Antibody Fv mutations at a tick glutaredoxin interface

The target is mitochondrial glutaredoxin-2 from ticks (Ixodoidea). Its site spans helices and loops, with an aromatic, nonpolar patch bordered by charged side chains, many of them basic.

Target sequence: MSAATDFIEQTLEKNPVVIFSKSYCPFCHKAKRVFDELQVPYLAVELDGRADGGDIQEVLKQKTGARTVPRVFVNKQCLGGGSDVENMYREEKLQKLLQSNGLL

Starting antibody Fv: VH: EVQLVQSGAEVKKPGESLKISCKGSGYLSKPGYFGWVRQMPGKGLEWMGIIDLGDSEARYSPSFQGQVTISADKSITTAYLQWSSLKASDTAMYYCARLIPIQPGSYYFLWGQGTLVTVSS VL: DIVMTQTPLSSPVTLGQPASISCRSSQSLQDVLGINYLSWLQQRPGQPPRLLIYEGSKRFSGVPDRFSGSGAGTDFTLKISRVEAEDVGVYYCMQNTEDTATFGGGTKVEIK

Backbone model:
């Protein structure tokens, strides 16, 4: 098990909503705004500010099928990227998921 | 001073390989996103794909997946578009576009001057 | 993919008269804050595309105020209040809601 795998698993264990992000990524900011609008807390892990950011992206690719940011998790479940989260919000599926997990 | 500079026009034969480039300078020399767009003669604009220069991760439009390779060299702030085996139907103008952030979650694209690729036997 | 439908295909206009171009998307381009990820581009003959309008209605720096954008969600309009000779070219709408963009088919503006 890599240090990156341990970090991801511990982060997802401790935080119900996690956004793996890069500080320069506008698509990451769009995903964050969805949770801000719902007033649901999240942890943003800014990969461009970490020495192990590339290792984390590689593990995320193995776990979710995509290396790109944002990678959005609710209760350890990957919801996909920013457009996936926005579509779920528009369709009210995100709100239902968050409610069923006691987060909204 | 913000500029996107694309490599020069190319005349090629079917079956040859080709790699064209797009370099950002000034503000555009920083990490960010580059897109590639095809315009066939007399036709409209077609989005081919985009690359994150910070990690070299590319995403392709479905019709271009497997048809081209988008790559980058972040040390010189350059994105590339590459064919392993050109076809006559690849004859087109190719534009690069750089994503420019305005505010968090707000952005637009600036356009390069284009690279004409002509593929004929 | 988000399909962008642009009308008319061609817009011949008397010099000094207005032109209006419509763009419709297959799904909403609006985010949770009401930002519309729709751009209007101008391509003069023999030139690369040039940004005119972003976020549906915001004029890019250096673009004359005769160009205006309006609309939201799925329906957007570009207006040229008084067409000048330099406005001849093809106009495209472009959605850029995420890292994959799509374009309308283009509208050719020409002087009749």
């Amino acid at each position: 098990m890599s240090a990156a795998t341990d970090f991801i698993e511990q982060t997802l264990e401790k935080n119900p909503v996690v956004i793996f992000s890069k500080s320069y990524c506008p698509f990451c900011h769009k995903a964050k705004r969805v949770f801000d609008e719902l007033q649901v807390p999240y942890l943003a892990v800014e990969l461009d500010g970490r020495a192990d950011g590339g290792d984390i992206q590689e593990v995320l690719k193995q776990k979710t099928g995509a290396r790109t940011v944002p990678r959005v998790f609710v209760n350890k479940q990957c919801l996909g990227g920013g457009s996936d989260v926005e579509n779920m919000y528009r369709e009210e599926k995100l709100q239902k998921l968050l409610q069923s997990n006691g987060l909204l | 001073e913000v500029q996107l500079v694309q490599s020069g026009a190319e005349v090629k034969k079917p079956g040859e390989s080709l790699k064209i480039s797009c370099k950002g300078s000034g503000y555009l020399s920083k990490p960010g996103y580059f897109g590639w767009v095809r315009q066939m003669p007399g036709k409209g604009l077609e989005w081919m794909g985009i690359i994150d220069l910070g990690d070299s991760e590319a995403r392709y439009s479905p019709s271009f997946q497997g048809q081209v390779t988008i790559s980058a060299d972040k040390s010189i702030t350059t994105a590339y578009l590459q064919w392993s085996s050109l076809k006559a139907s690849d004859t087109a103008m190719y534009y690069c576009a750089r994503l420019i952030p305005i505010q968090p979650g707000s952005y637009y694209f600036l356009w390069g001057q284009g690279t004409l690729v002509t593929v004929s036997s | 993919d988000i399909v962008m439908t642009q009308t008319p295909l061609s817009s011949p206009v008397t010099l000094g008269q207005p032109a209006s171009i419509s763009c419709r998307s297959s799904q909403s381009l609006q985010d949770v804050l009401g930002i519309n990820y729709l751009s209007w581009l101008q391509q003069r003959p023999g030139q690369p595309p040039r940004l005119l309008i972003y976020e549906g209605s915001k004029r890019f720096s250096g673009v004359p105020d005769r160009f205006s954008g309006s609309g939201a969600g799925t329906d957007f309009t570009l207006k040229i209040s008084r067409v000048e000779a330099e406005d001849v070219g093809v106009y495209y709408c472009m959605q850029n809601t995420e890292d994959t963009a799509t374009f309308g088919g283009g509208t050719k503006v020409e002087i009749k």

All structures and binding outcomes here are computed predictions, not measurements. Numbering runs sequentially along each chain and follows no antibody scheme. Binder residues are marked heavy-chain or light-chain, and all others belong to the target.

At the start, heavy-chain Y33, L99 and Y107 cover the target's Y24, C25, P26 and F27 patch. Heavy-chain acids pair with target K22 and R67, while the light chain meets target K30, R33, V34 and the helix from S83 to R90. Each round mutates the template, meaning the best design so far.

Round 1. Heavy-chain D55->T and Y107->L, applied to the starting binder, yield a far looser predicted binder. The threonine gives up the aspartate's salt bridge to target K22 and hydrogen bond to Q57. The leucine keeps target P26 but trades F27 for H29. Lost charge pairing and lost aromatic packing may both contribute. The template stays.

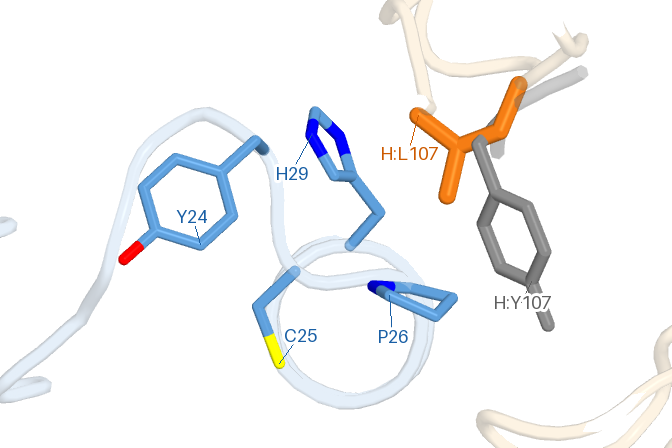
Heavy-chain Y107->L near target Y24, C25, P26 and H29, with the old binder laid onto the new pose, the old side chain gray, the new one orange and target residues blue. The close-ups each come from a single predicted structure, whose polar contacts are dashed; the discussion ignores those that don't recur across predictions.

Round 2. Once heavy-chain Y33->M and light-chain D31->W, V32->M and L33->N are in place, the binder is predicted to bind more loosely. The heavy-chain methionine retains the tyrosine's partners. In the light chain, tryptophan reaches target K30 and V34, but the salt bridge and packing that these three positions gave target R33 disappear, a plausible cost. The template is unchanged.

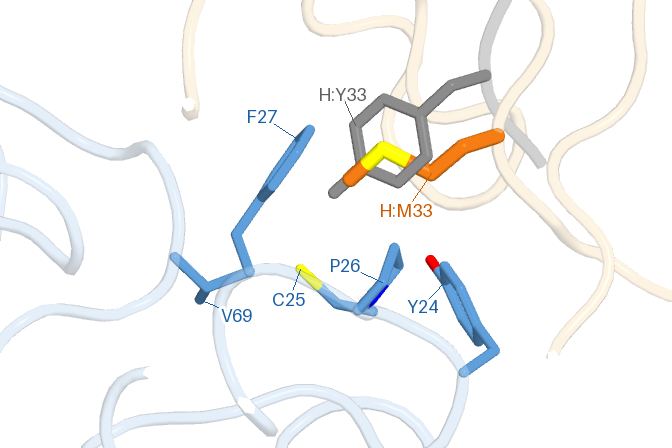
Heavy-chain Y33->M beside target Y24, C25, P26, F27 and V69.

Round 3. The computed verdict on heavy-chain Y107->I with light-chain T97->Y is reduced binding. The new tyrosine packs against target K30 and hydrogen-bonds to E86 and R90, while the isoleucine holds P26 but loses F27. The added polar bonds apparently fail to repay the missing heavy-chain ring, and neither mutation is kept.

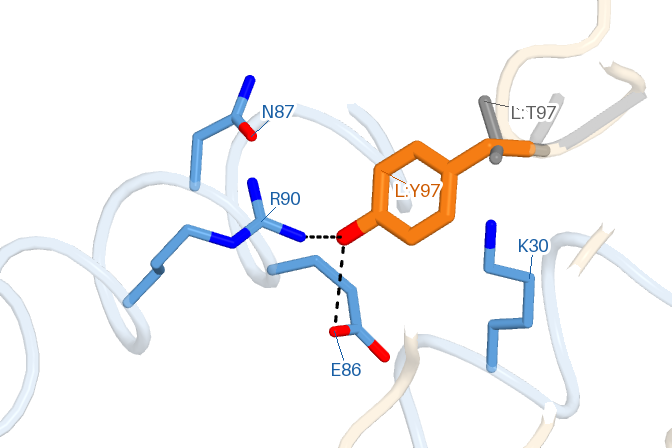
Light-chain T97->Y among target K30, E86, N87 and R90.

Round 4. For the heavy-chain D52->Y, D55->K, P104->Y and Y107->D variant, the modelled interface binds far worse. No reliable pose emerges, so its contacts are unknown. Both original aspartates pair with target K22, and removing them while adding a lysine could turn attraction into repulsion. The template stands.

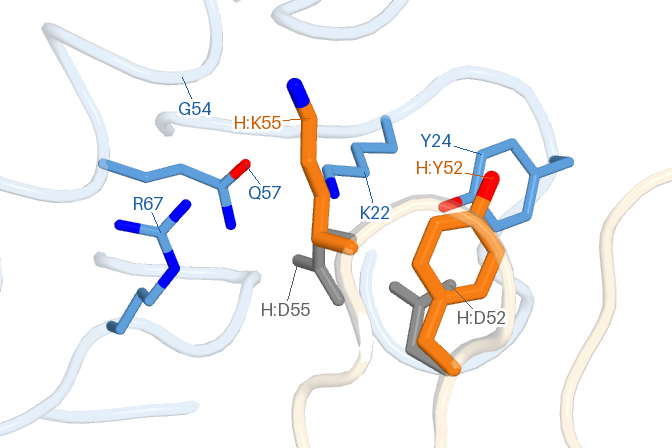
Heavy-chain D55->K and D52->Y, laid onto the earlier design's pose, near target K22, Y24, Q57 and R67.

Round 5. Next to the template, the variant with heavy-chain G105->W and light-chain T97->Q is predicted to bind about equally well. Tryptophan rests against target H29, K30 and R33, which glycine only grazes, and glutamine preserves the backbone hydrogen bond to K30. The extra packing brings no evident benefit, so the template remains.

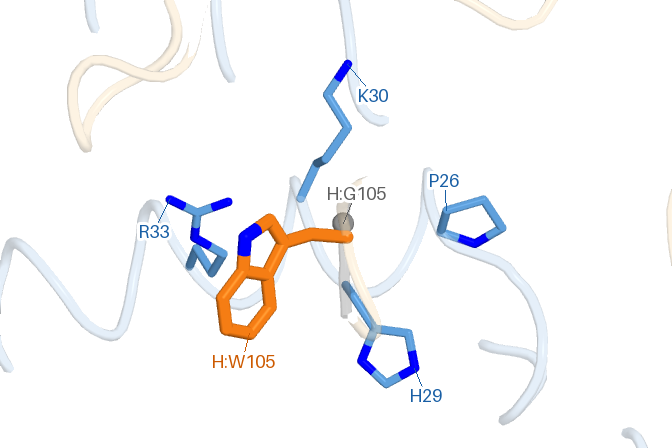
Heavy-chain G105->W with target P26, H29, K30 and R33.

Round 6. Heavy-chain D52->T and light-chain S28->G, T97->N and D99->E yield a binder predicted to be roughly equivalent to the template. Threonine still lies against target Y24 but loses the hydrogen bond to it and the K22 salt bridge. The glycine backbone bonds to target R90, asparagine adds a bond to K30, and glutamate stays on F27. Gains and losses may cancel, and nothing carries forward.

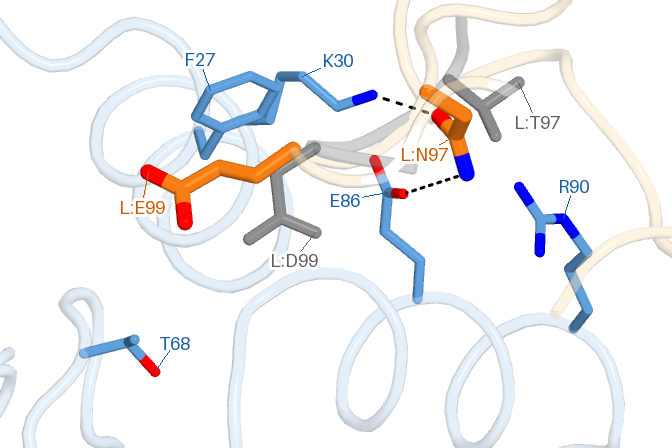
Light-chain T97->N and D99->E near target F27, K30, T68, E86 and R90.

Round 7. With heavy-chain Y33->R and P104->S and light-chain V32->G and I35->V installed, the binder is expected to bind more loosely. Arginine keeps target C25 but loses Y24 and F27, and glycine abandons valine's packing against target R33, V34 and Y89. New backbone hydrogen bonds to target R33 and E86 seem a poor exchange for that nonpolar contact. The template stays.

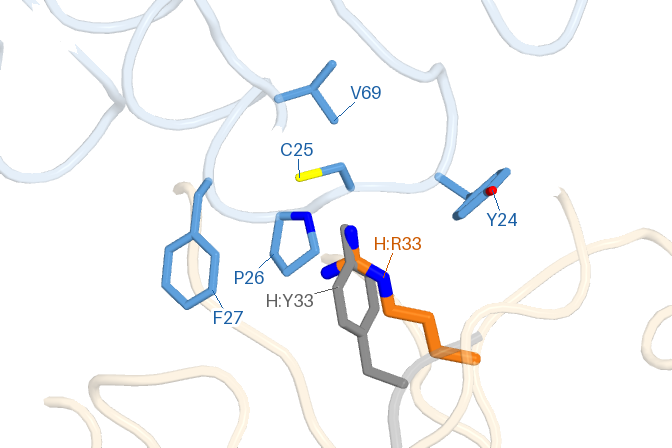
Heavy-chain Y33->R beside target Y24, C25, P26, F27 and V69.

Round 8. The verdict on heavy-chain D52->P with light-chain I35->N is greatly reduced predicted binding. Proline loses the salt bridge to target K22 and nearly all contact with Y24, while the light-chain position remains marginal. Since threonine loses the same bridge in round 6 without a net penalty, lost Y24 packing or a constrained loop may matter more. Both mutations are dropped.

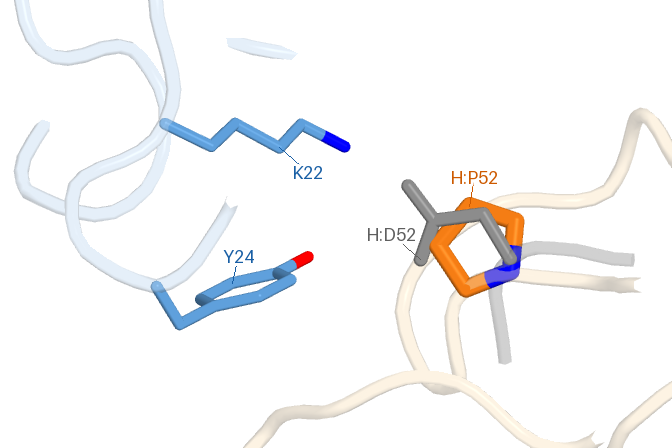
Heavy-chain D52->P with target K22 and Y24.

Round 9. For the variant with heavy-chain G105->D and Y107->W and light-chain E98->D and D99->Y, the modelled interface binds better. Tryptophan keeps target P26 and F27 and extends to K30. Tyrosine lies against target F27 and adds a hydrogen bond to the V69 backbone. Heavy-chain D105 bonds through its backbone to target R33, and light-chain D98 retains the bond to target S83. Larger aromatics plausibly suit this patch, though no mutation is isolated. All four enter the template.

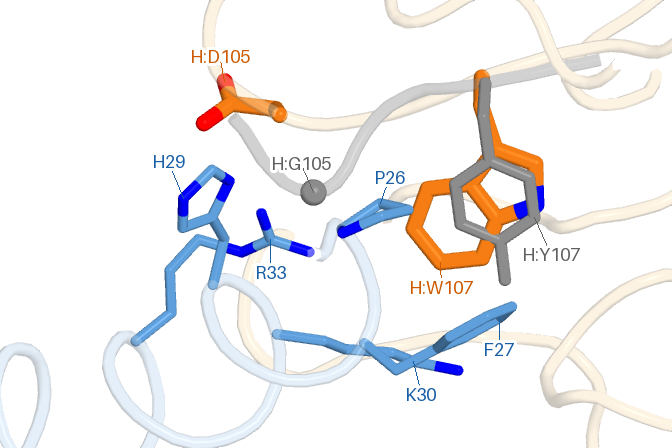
Heavy-chain Y107->W and G105->D near target P26, F27, H29, K30 and R33.

Round 10. Next to this template, the light-chain D31->S and L33->Q variant is predicted to bind better. Serine gives up a salt bridge to target R33 but also removes a negative charge near E86. Glutamine packs against target R33 as leucine does. Relief of repulsion may be the benefit, although hydrogen bonds to that arginine also vanish elsewhere, so the contacts explain the result only partly. Both mutations carry forward.

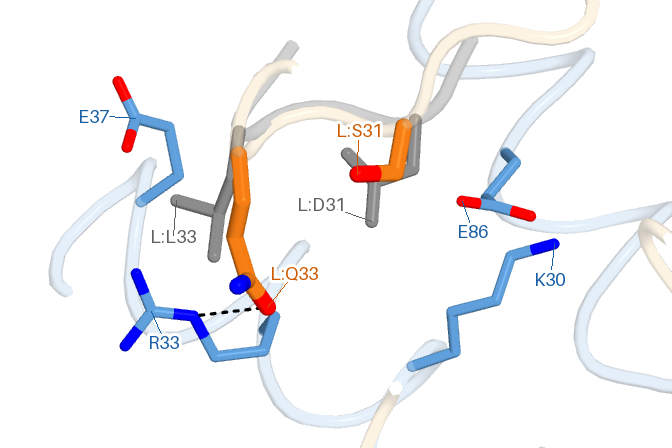
Light-chain D31->S and L33->Q near target K30, R33, E37 and E86.

Round 11. Heavy-chain Y33->H and D105->N, applied to the template, yield a far looser predicted binder. Tyrosine spans target Y24, P26 and F27, whereas histidine reaches only Y24. Asparagine keeps target H29 and exchanges K30 for R33. The smaller, more polar ring probably covers the patch less well, though the lost acid may also count. Neither is kept.

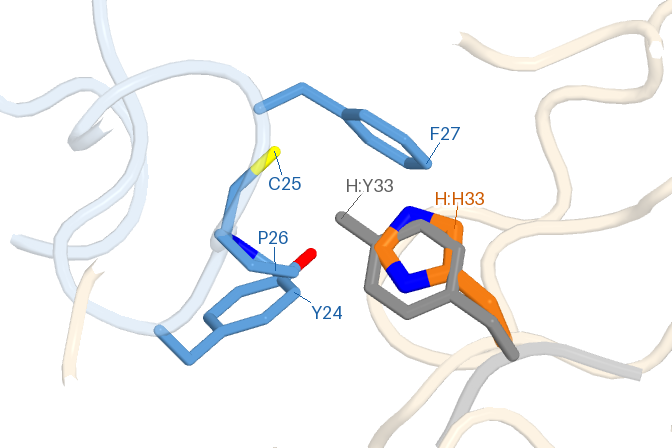
Heavy-chain Y33->H beside target Y24, C25, P26 and F27.

Round 12. Once heavy-chain L99->I and light-chain D98->E are introduced, the binder is predicted to bind much more loosely. Isoleucine adds target F27 to its P26 contact, while heavy-chain Y33 loses that ring. The longer glutamate forfeits the hydrogen bond to target S83. With polar bonds gained elsewhere, these shifts hardly explain so large a drop. The template stands.

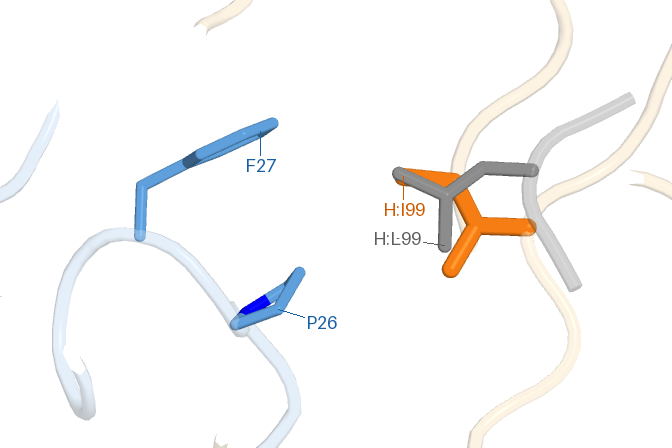
Heavy-chain L99->I with target P26 and F27.

Round 13. The computed verdict on heavy-chain P104->L with light-chain D98->T is reduced binding. Leucine meets target H29 as proline does. Threonine touches target S83 without hydrogen-bonding to it, and light-chain Q30 loses its backbone bond to target R90. Those bonds or proline's rigidity could account for the difference. The template is unchanged.

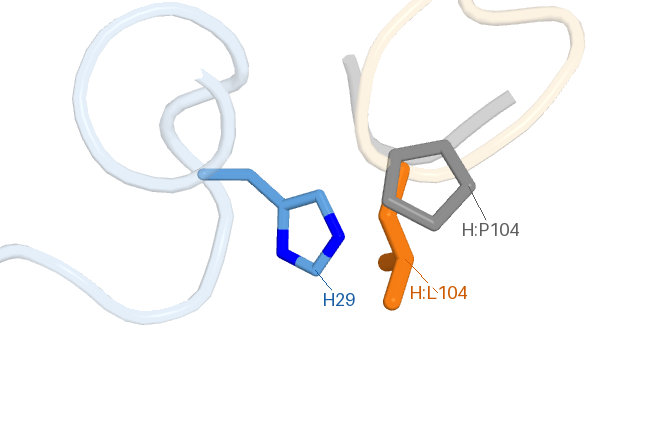
Heavy-chain P104->L beside target H29.

Round 14. For the variant with heavy-chain Y33->N and P104->F and light-chain T97->D and Y99->V, the modelled interface binds far worse. Asparagine makes no lasting contact, and valine keeps target F27 but has no hydroxyl for the V69 backbone. Phenylalanine stays on target H29. Losing both tyrosines seems to outweigh the aspartate's new salt bridges to target K30 and R90, and the template stays.

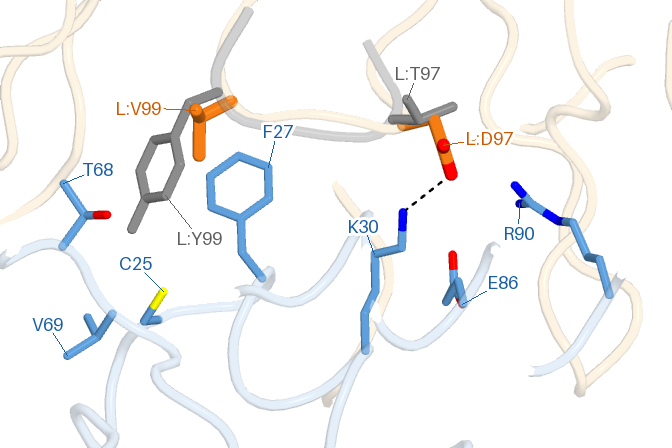
Light-chain T97->D and Y99->V near target F27, K30, V69, E86 and R90.

Round 15. Next to the template, the variant with heavy-chain G54->D and W107->F and light-chain D98->E and Y99->D is predicted to bind far worse. Heavy-chain D54 gains packing and a hydrogen bond at target Y24, and glutamate keeps the S83 bond. However, phenylalanine misses target K30, and light-chain D99 releases target F27 and V69. Reduced aromatic coverage is again a likely cause. Nothing carries forward.

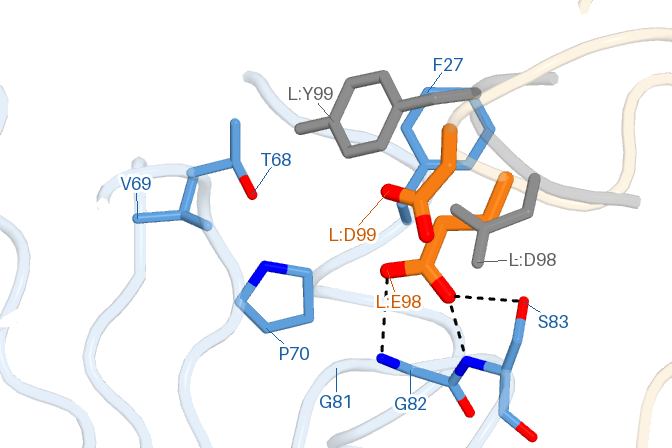
Light-chain D98->E and Y99->D near target F27, T68, V69 and S83.

Round 16. Heavy-chain G54->D and P101->M and light-chain N96->I and T97->D yield a tighter predicted binder. Methionine covers target Y24, P26 and H29, and isoleucine meets F27, both from positions without stable contact before. Heavy-chain Y33 and W107 meanwhile lose target F27. Heavy-chain D54 forms a salt bridge with target K22, and light-chain D97 replaces a backbone bond to target K30 with a salt bridge, despite nearby E86. Nonpolar filling and charge pairing probably share the credit. All four join the template.

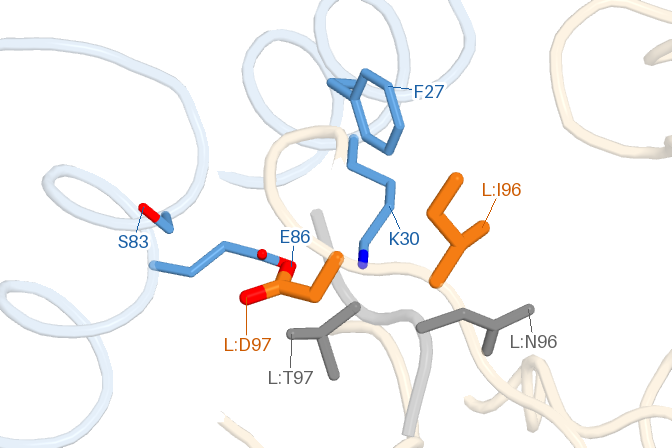
Light-chain T97->D and N96->I near target F27, K30, S83 and E86.

Round 17. With light-chain Y37->F and D98->I in place, the binder is expected to bind far more loosely. Phenylalanine keeps the packing against target K30, and isoleucine meets S83, which the aspartate now only brushes. Heavy-chain D54 and R59 lose their packing against target Y24 and T68, respectively. The local contacts do not explain the size of the loss. The template stays.

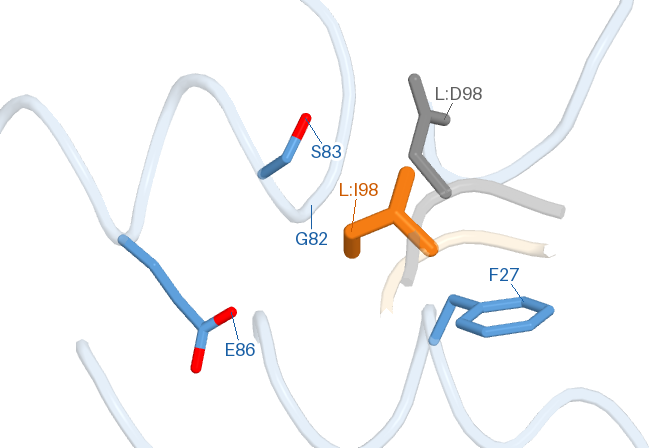
Light-chain D98->I beside target F27, G82, S83 and E86.

The best design overall is the round 16 template, predicted to bind far better than the start, with a confidently modelled interface. It carries heavy-chain G54->D, P101->M, G105->D and Y107->W, and light-chain D31->S, L33->Q, N96->I, T97->D, E98->D and D99->Y.

Final sequence: VH: EVQLVQSGAEVKKPGESLKISCKGSGYLSKPGYFGWVRQMPGKGLEWMGIIDLDDSEARYSPSFQGQVTISADKSITTAYLQWSSLKASDTAMYYCARLIMIQPDSWYFLWGQGTLVTVSS VL: DIVMTQTPLSSPVTLGQPASISCRSSQSLQSVQGINYLSWLQQRPGQPPRLLIYEGSKRFSGVPDRFSGSGAGTDFTLKISRVEAEDVGVYYCMQIDDYTATFGGGTKVEIK

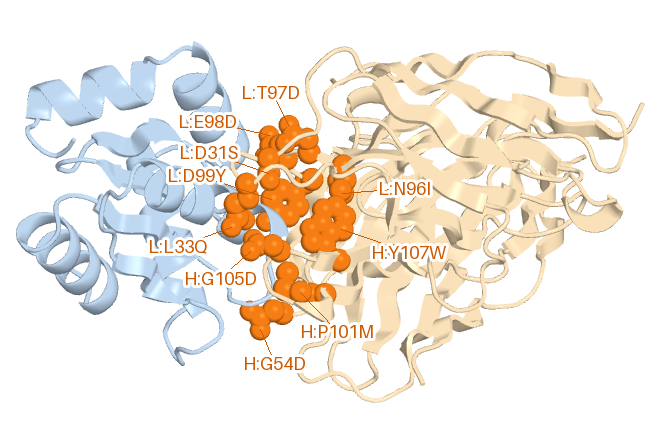
The whole final complex, with the target pale blue, the binder pale orange and side chains that differ from the start as orange spheres.

The predictions favor aromatic and nonpolar cover over target Y24 to F27. Tyrosine at heavy-chain 33, tryptophan at heavy-chain 107 and tyrosine at light-chain 99 supply the rings, the last also bonding to the target V69 backbone. Heavy-chain L99 and M101 and light-chain I96 fill in around them, while heavy-chain P104 meets target H29 and light-chain V32 covers target V34 and Y89.

Around that patch, they favor acids facing the target's bases: heavy-chain D52, D54 and D55 at target K22, heavy-chain E57 at target R67, heavy-chain D105 at target R33, and light-chain D97 at target K30. Light-chain 31, near target E86, appears better served by a small neutral residue.

They disfavor replacing heavy-chain Y33, D55 or P104, shrinking the aromatics at heavy-chain 107 and light-chain 99, placing proline at heavy-chain 52, and replacing light-chain V32 or D98, although the last makes little contact in the final model. Because every round combines mutations, each single-position preference remains an inference.